# Mutating a nanobody against the ThiamineS protein of Methanothrix

The target was the ThiamineS protein from Methanothrix: MISVSVRIFAGVESERQLVLPEGTSYYEILDLLGINPETVAITRDGVPVPFNDLVLPGEIEIIRVVSAG

The starting nanobody, numbered sequentially rather than by an antibody scheme, was: QVQLVESGGGLVQAGGSLRLSCAASGNIPIGYIMGWYRQTPGSQRELVATILRSKRNPAGNTNYVDSVKGRFTISGDNAKNTVYLQMSSLKPEDTAVYYCNLLQIPPSSPFQQEYWGQGTQVTVSS

Predicted complex (target, then binder):
Amino acid sequence: MISVSVRIFAGVESERQLVLPEGTSYYEILDLLGINPETVAITRDGVPVPFNDLVLPGEIEIIRVVSAG
Amino acid sequence: QVQLVESGGGLVQAGGSLRLSCAASGNIPIGYIMGWYRQTPGSQRELVATILRSKRNPAGNTNYVDSVKGRFTISGDNAKNTVYLQMSSLKPEDTAVYYCNLLQIPPSSPFQQEYWGQGTQVTVSS
């Protein structure tokens, strides 16, 4: 199991603490949180991460993105 | 409130097989991690296997500790709110109390909720 702190920036900042199995992807974090992956980006240490990447222990940010249409 | 009930433990000869079940008796929306841990007296509980189930992956993403890879299989049945641990090629060092665990994230809380079963004894004789 790995520990991940998740900060969510959707106008109001919120924070979640997750304990996840090794081999969890960022897609699965979004599913566990009920977040539509088309509406957000995820960063780790300020660097965007692909949702298919395996999650590493530590802190991530989930940031709402607005599509220019 | 969720309650977890393990079953299927017992005494088995080395090389044998057992199937553990963990039935959940509460409302468990999809979006959770269920797992099996085991503990011997005087030690901390150690992770054995997990299954992460979600809307986008209802079959689940499984993970195993190295010492059980190839021998144990975790699976789930969403219709029954039940998770199974199929154990084969059992060794005496697999002897332990096996506990079912559920982690879920309620939408209104910053923290995962954690639930444990009562445990089921598995004893593997040489």

All structures and outcomes here were computed, and none was measured in an experiment.

## The CDR1 and CDR3 contacts

The first mutant, I33L+P106D, underperformed the starting design in silico. The binder's Ile33, in CDR1, had rested against the target's Leu20 and Pro21, while Pro106, in CDR3, only grazed the target's Arg16. The mutant could not be placed reliably, and either the reshaped hydrophobic side chain or the loss of a rigid proline may have been responsible.

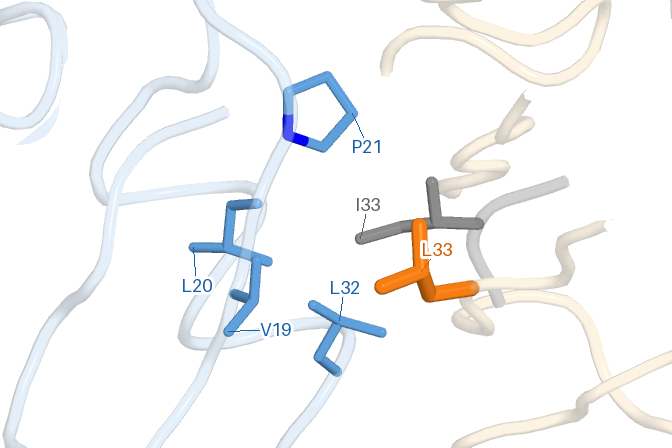
I33L beside target Val19, Leu20, Pro21 and Leu32, with the old side chain gray, the new one orange and the target's residues blue. Each close-up shows one of several predicted models, with close polar atoms joined by dashes; only those that persist from model to model count as bonds in the text.

G31I, in CDR1, was predicted to be deleterious. The binder's Gly31 lay just within reach of Leu32 on the target's helix. No dependable complex emerged with isoleucine, whose branched side chain may have been too bulky for the gap.

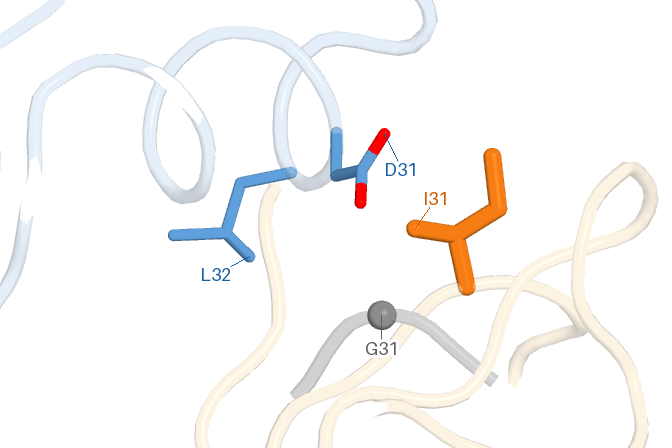
G31I near target Asp31 and Leu32.

With P110I, predicted binding was essentially unchanged, and the starting design remained the current lead. Pro110, in CDR3, formed a main-chain hydrogen bond with the backbone of the target's Gln17. Such a bond need not depend on the side chain, but the mutant's pose was too uncertain to show whether it survived.

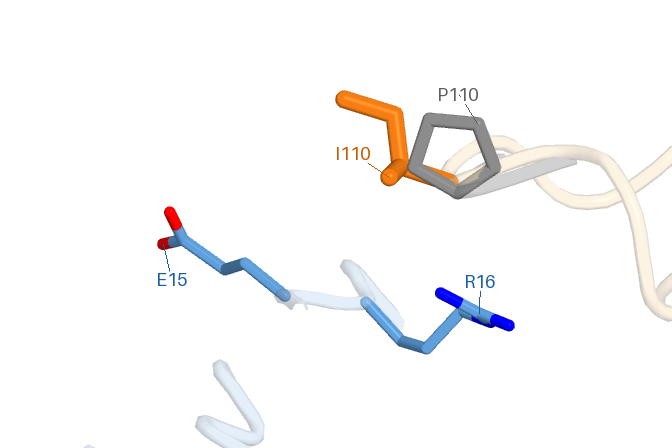
P110I near target Glu15 and Arg16.

Q112L was expected to hurt. In CDR3, Gln112 lay against the target's Leu18 and Val19 and hydrogen-bonded to the Val19 backbone. Leucine might seem suited to those neighbours, but it has no amide to make that bond, a plausible reason for the decline. Its own contacts were unresolved.

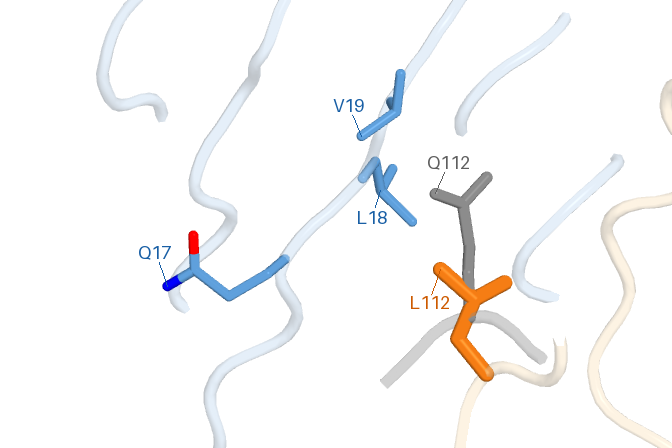
Q112L laid onto the earlier design's pose, with target Gln17, Leu18 and Val19.

## CDR2 at the helix and the tip of CDR3

S54Q gave a poorer predicted binder. Ser54, in CDR2, sat against the target's Asp31 and hydrogen-bonded to it. Glutamine can also donate a hydrogen bond, but may have been too long for so close a partner, and the model found no convincing arrangement for it.

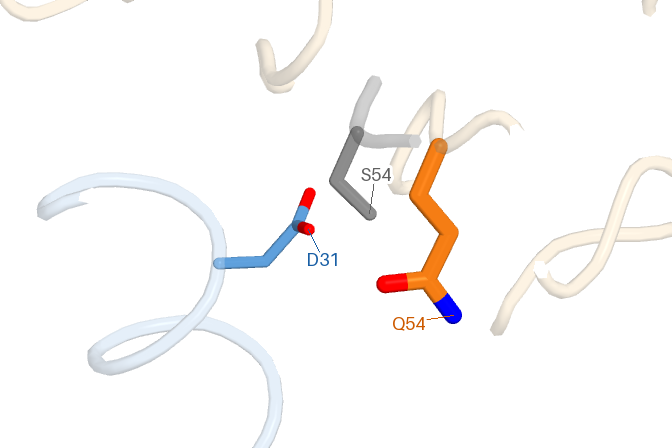
S54Q beside target Asp31.

L52V also underperformed in silico. Leu52, in CDR2, covered Glu28 and Leu32, one turn apart on the target's helix. Valine is a carbon shorter and probably could not span that surface, although the mutant's placement was too doubtful to confirm this.

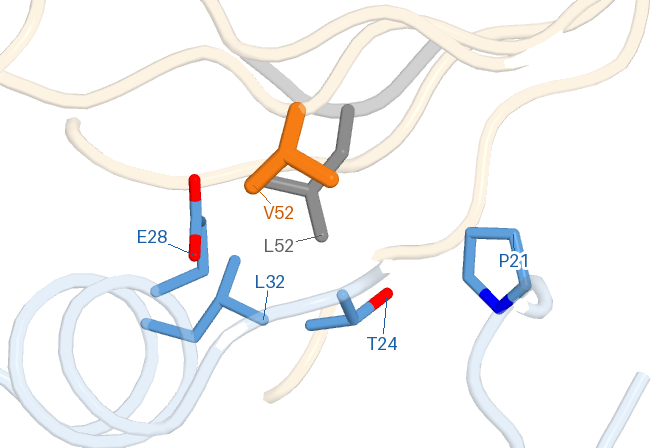
L52V among target Pro21, Thr24, Glu28 and Leu32.

S109E was predicted to be neutral and was not kept. The binder's Ser109, in CDR3, reached the target's Arg16 through a backbone hydrogen bond, which may explain why its side chain mattered little. Glutamate could in principle pair with arginine, but no trustworthy pose supported that.

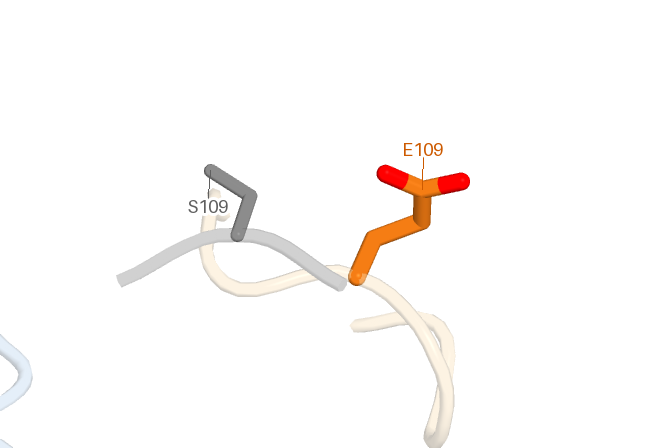
S109E, with no target residue close enough to be drawn.

Predicted binding was reduced by R56E+P106M. Arg56, in CDR2, had formed a salt bridge and a backbone hydrogen bond with the target's Asp31, and also lay against its Pro37. Glutamate would put like charges together there. However, the complex was poorly defined and the binder's Pro106, near target Arg16, changed too, so the charge reversal could not be blamed alone.

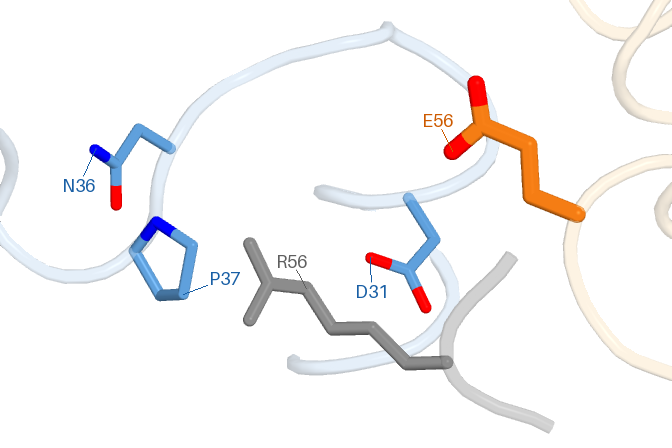
R56E laid onto the earlier design's pose, with target Asp31, Asn36 and Pro37.

S54E was predicted to be deleterious and yielded no reliable structure. It replaced the binder's hydroxyl partner for target Asp31 with a longer, acidic group. Repulsion was possible, but because uncharged glutamine had also lost ground, size was the simpler shared explanation.

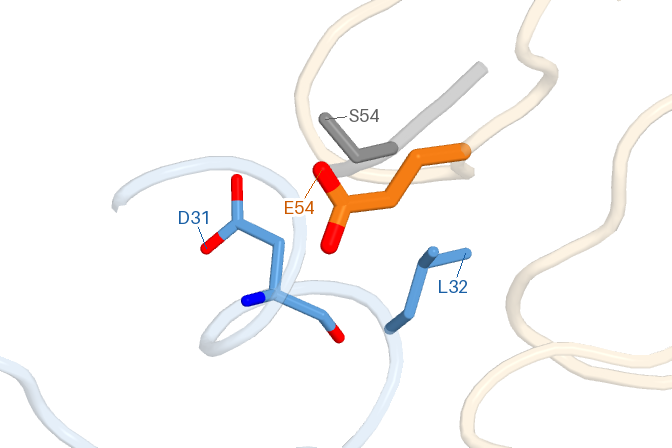
S54E laid onto the earlier design's pose, with target Asp31 and Leu32.

## The leucine patch, the strand and the CDR2 turn

I105F outperformed the starting design in silico and became the current lead. Ile105, in CDR3, had touched the target's Leu18 and Leu33. Phenylalanine kept Leu18 and exchanged Leu33 for Leu20 and Leu32, while the binder's Ile33 shifted from target Leu20 to Leu32. The broad ring apparently fitted the hydrophobic patch between strand and helix better.

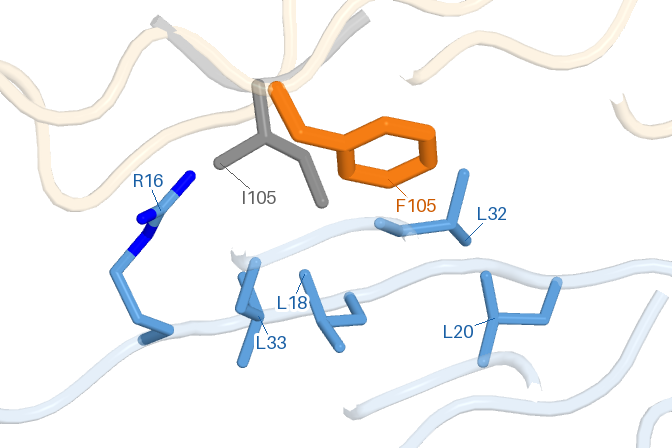
I105F with target Arg16, Leu18, Leu20, Leu32 and Leu33.

On this lead, Q112I gave a far poorer predicted binder. Isoleucine, like leucine, could not replace the glutamine's hydrogen bond to the target's Val19 backbone, and the complex became uncertain. A hydrophobic side chain alone seemed insufficient along this strand.

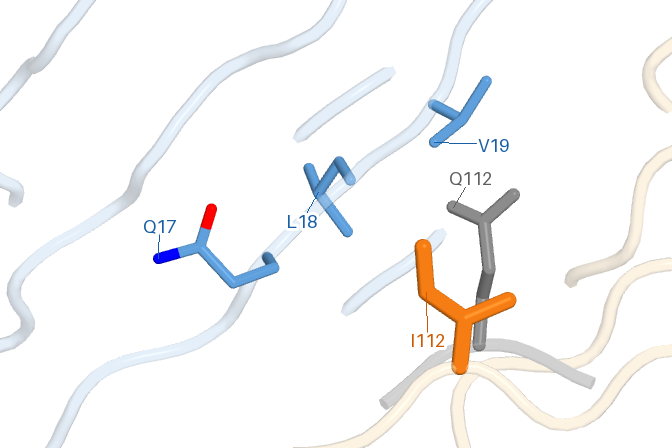
Q112I beside target Gln17, Leu18 and Val19.

P110I, tried again with Phe105 present, was predicted to be beneficial and was carried forward. Ile110 preserved the backbone bond to the target's Gln17 and added packing against Arg16 and Gln17, whose long side chains offer nonpolar carbon. The same mutation had been neutral before, so Phe105 may have settled CDR3 enough for these contacts to count.

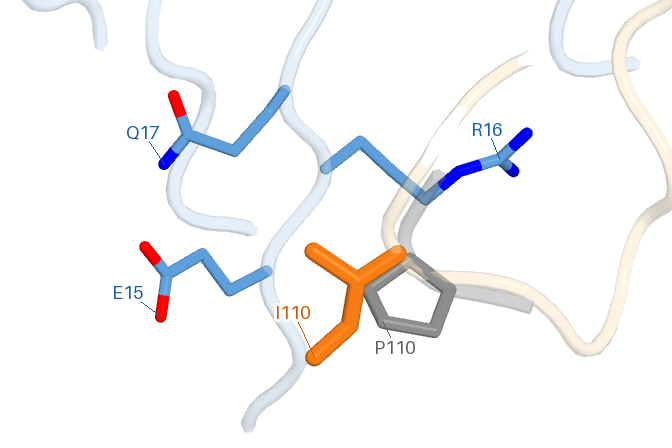
P110I with target Glu15, Arg16 and Gln17.

K55P underperformed the current lead in silico. Neither lysine nor proline at this CDR2 position touched the target consistently, so the contacts did not explain the result.

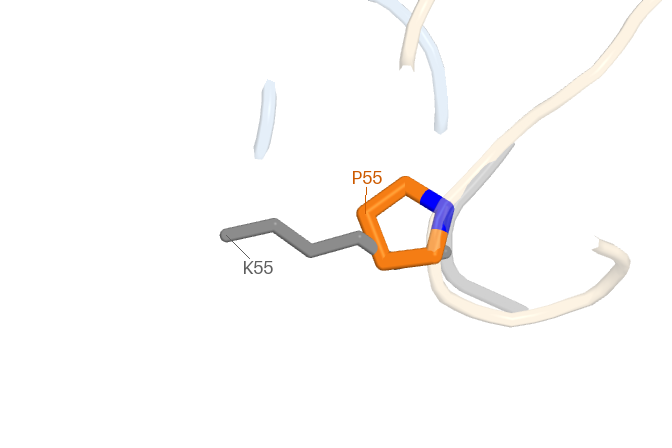
K55P, with no target residue near enough to be shown.

When Q112L was revisited, predicted binding was sharply reduced and the pose was again unresolved. The two accepted CDR3 mutations had evidently not made the glutamine's bond to the target's Val19 backbone dispensable.

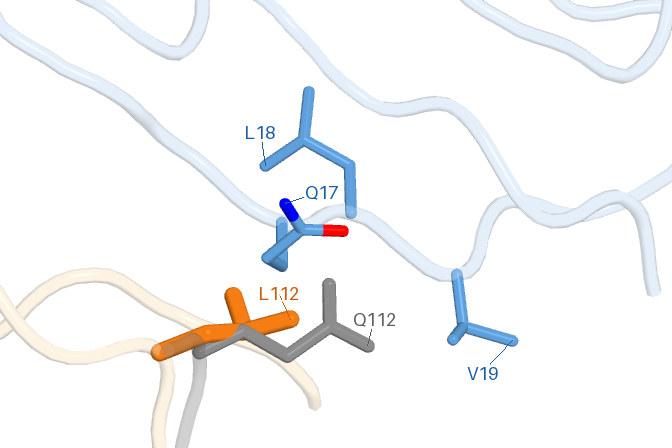
Q112L superimposed on the earlier design's pose, with target Gln17, Leu18 and Val19.

## Side chains along the helix and strand

G31A was expected to help and joined the current lead. Where glycine had only brushed the target's Leu32, alanine nestled against both Asp31 and Leu32. The binder's Asn61 also regained a hydrogen bond to the target's Gly23 backbone, while Gln112 lost contact with target Leu18. Given the earlier result with isoleucine, albeit on another background, the gap seemed to suit a methyl group but not a large branched side chain.

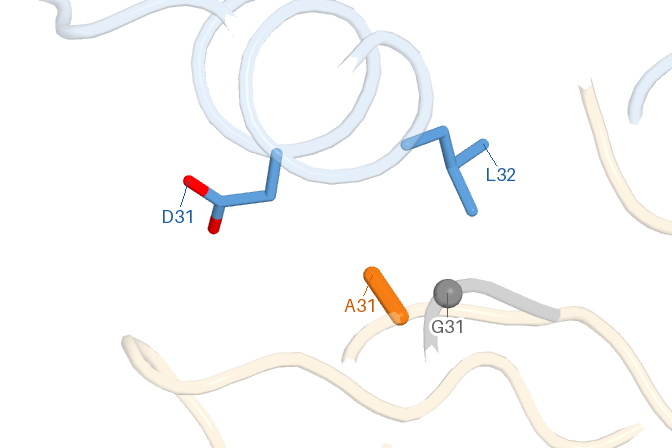
G31A beside target Asp31 and Leu32.

K55P+F111Y produced a better predicted binder, and both mutations were kept. The binder's position 55 still made no lasting contact, and Tyr111, in CDR3, lay against the target's Gln17 just as phenylalanine had. The contacts therefore left the gain unexplained. K55P alone had been unfavorable on an earlier lead, but F111Y was never tested separately, so neither could be given the credit.

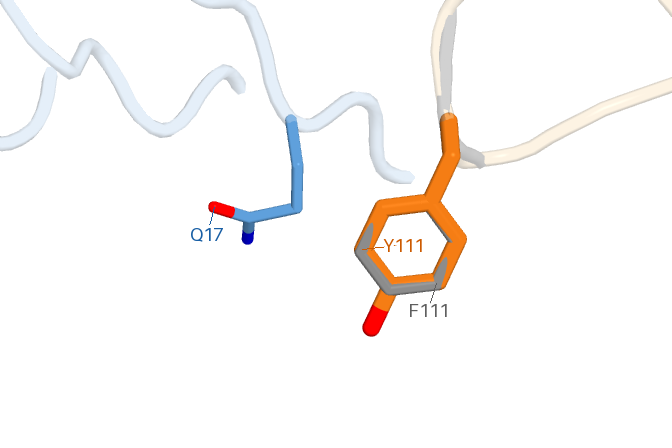
F111Y beside target Gln17.

R56Y+S108N left predicted binding about the same and was not adopted. In the current lead, the binder's Arg56 lay against the target's Tyr27 and Asp31 and formed a salt bridge with the latter. Tyrosine gave up the bridge but packed against Tyr27 and Glu28 and made a backbone hydrogen bond to Asp31. Position 108, in CDR3, stayed clear of the target with either residue.

Elsewhere, the binder's Pro55 reached target Asp31 and its Asn63 bonded to the target's Glu22 backbone, while Phe105 lost target Leu20. These gains and losses may have roughly cancelled.

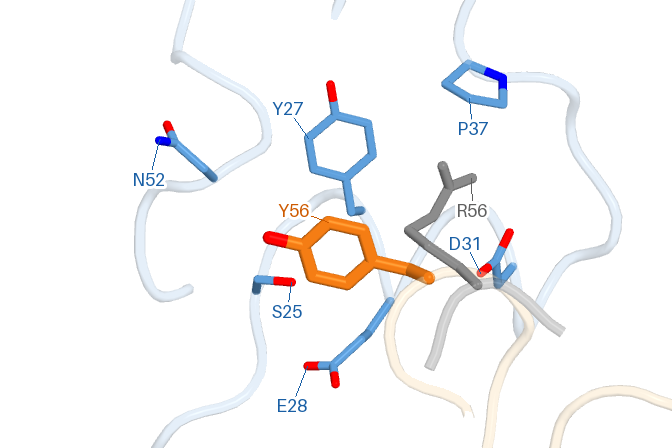
R56Y with target Ser25, Tyr27, Glu28, Asp31, Pro37 and Asn52.

L103A was predicted to be strongly deleterious. Leu103, in CDR3, had only skimmed the target's Met1 and Val19, too little contact to account readily for so large an effect. The leucine may have supported the binder's own loop, but the mutant gave no credible complex in which to check.

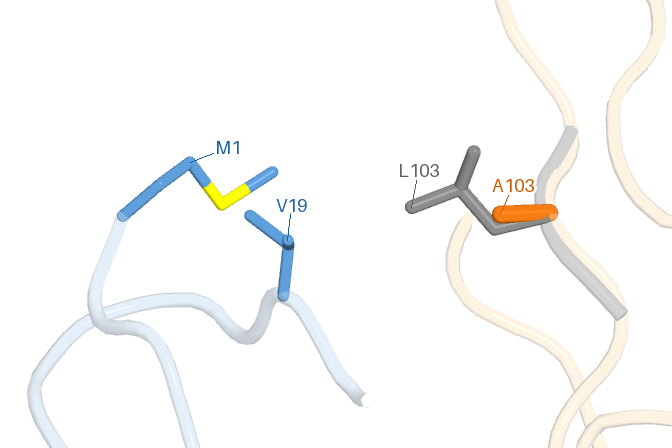
L103A laid onto the earlier design's pose, with target Met1 and Val19.

## The assembled interface

The best design carried G31A+K55P+I105F+P110I+F111Y. It far outperformed the starting nanobody in silico, and its interface was modelled with confidence.

Its sequence was: QVQLVESGGGLVQAGGSLRLSCAASGNIPIAYIMGWYRQTPGSQRELVATILRSPRNPAGNTNYVDSVKGRFTISGDNAKNTVYLQMSSLKPEDTAVYYCNLLQFPPSSIYQQEYWGQGTQVTVSS

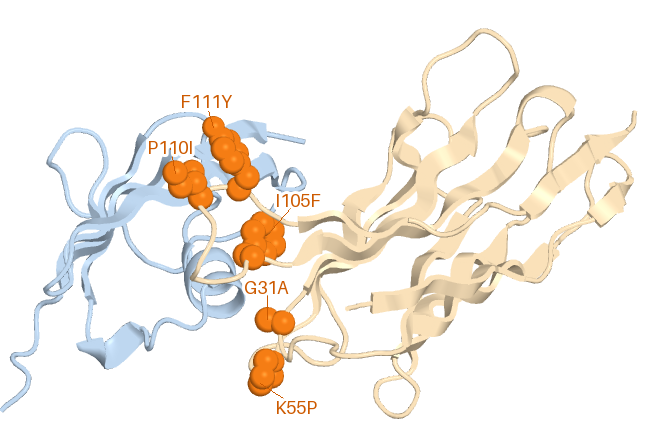
The whole final complex, with the target pale blue, the binder pale orange and the side chains that differ from the start as orange spheres.

## What this target wants from a binder

The predictions favored hydrophobic cover for the target's Leu18, Leu20, Pro21 and Leu32. On the binder, that meant an aromatic ring at 105, leucine rather than valine at 52, and a small alanine rather than isoleucine at 31, with Ile33 retained alongside.

Along the target's strand from Arg16 to Val19, they favored hydrogen bonds involving the backbone. The binder's residues 105, 106 and 109 bonded to Arg16, residue 110 to Gln17, and Gln112 to Val19. Isoleucine at 110 added useful packing once Phe105 was present, and an aromatic residue at 111 lay against target Gln17.

At the target's Asp31, the preferred binder partner was the short, polar Ser54, accompanied by Arg56, although tyrosine at 56 was tolerated in a double mutant. The framework residues Leu47 and Asn61, and Thr50 in CDR2, completed the interface but were never varied.

The predictions argued most strongly against replacing the binder's Gln112 with an aliphatic residue or trimming Leu103 to alanine, however slight its contacts looked. Longer side chains at 54 were also disfavored, as were the double mutants that removed Pro106, one of which put an acid at 56.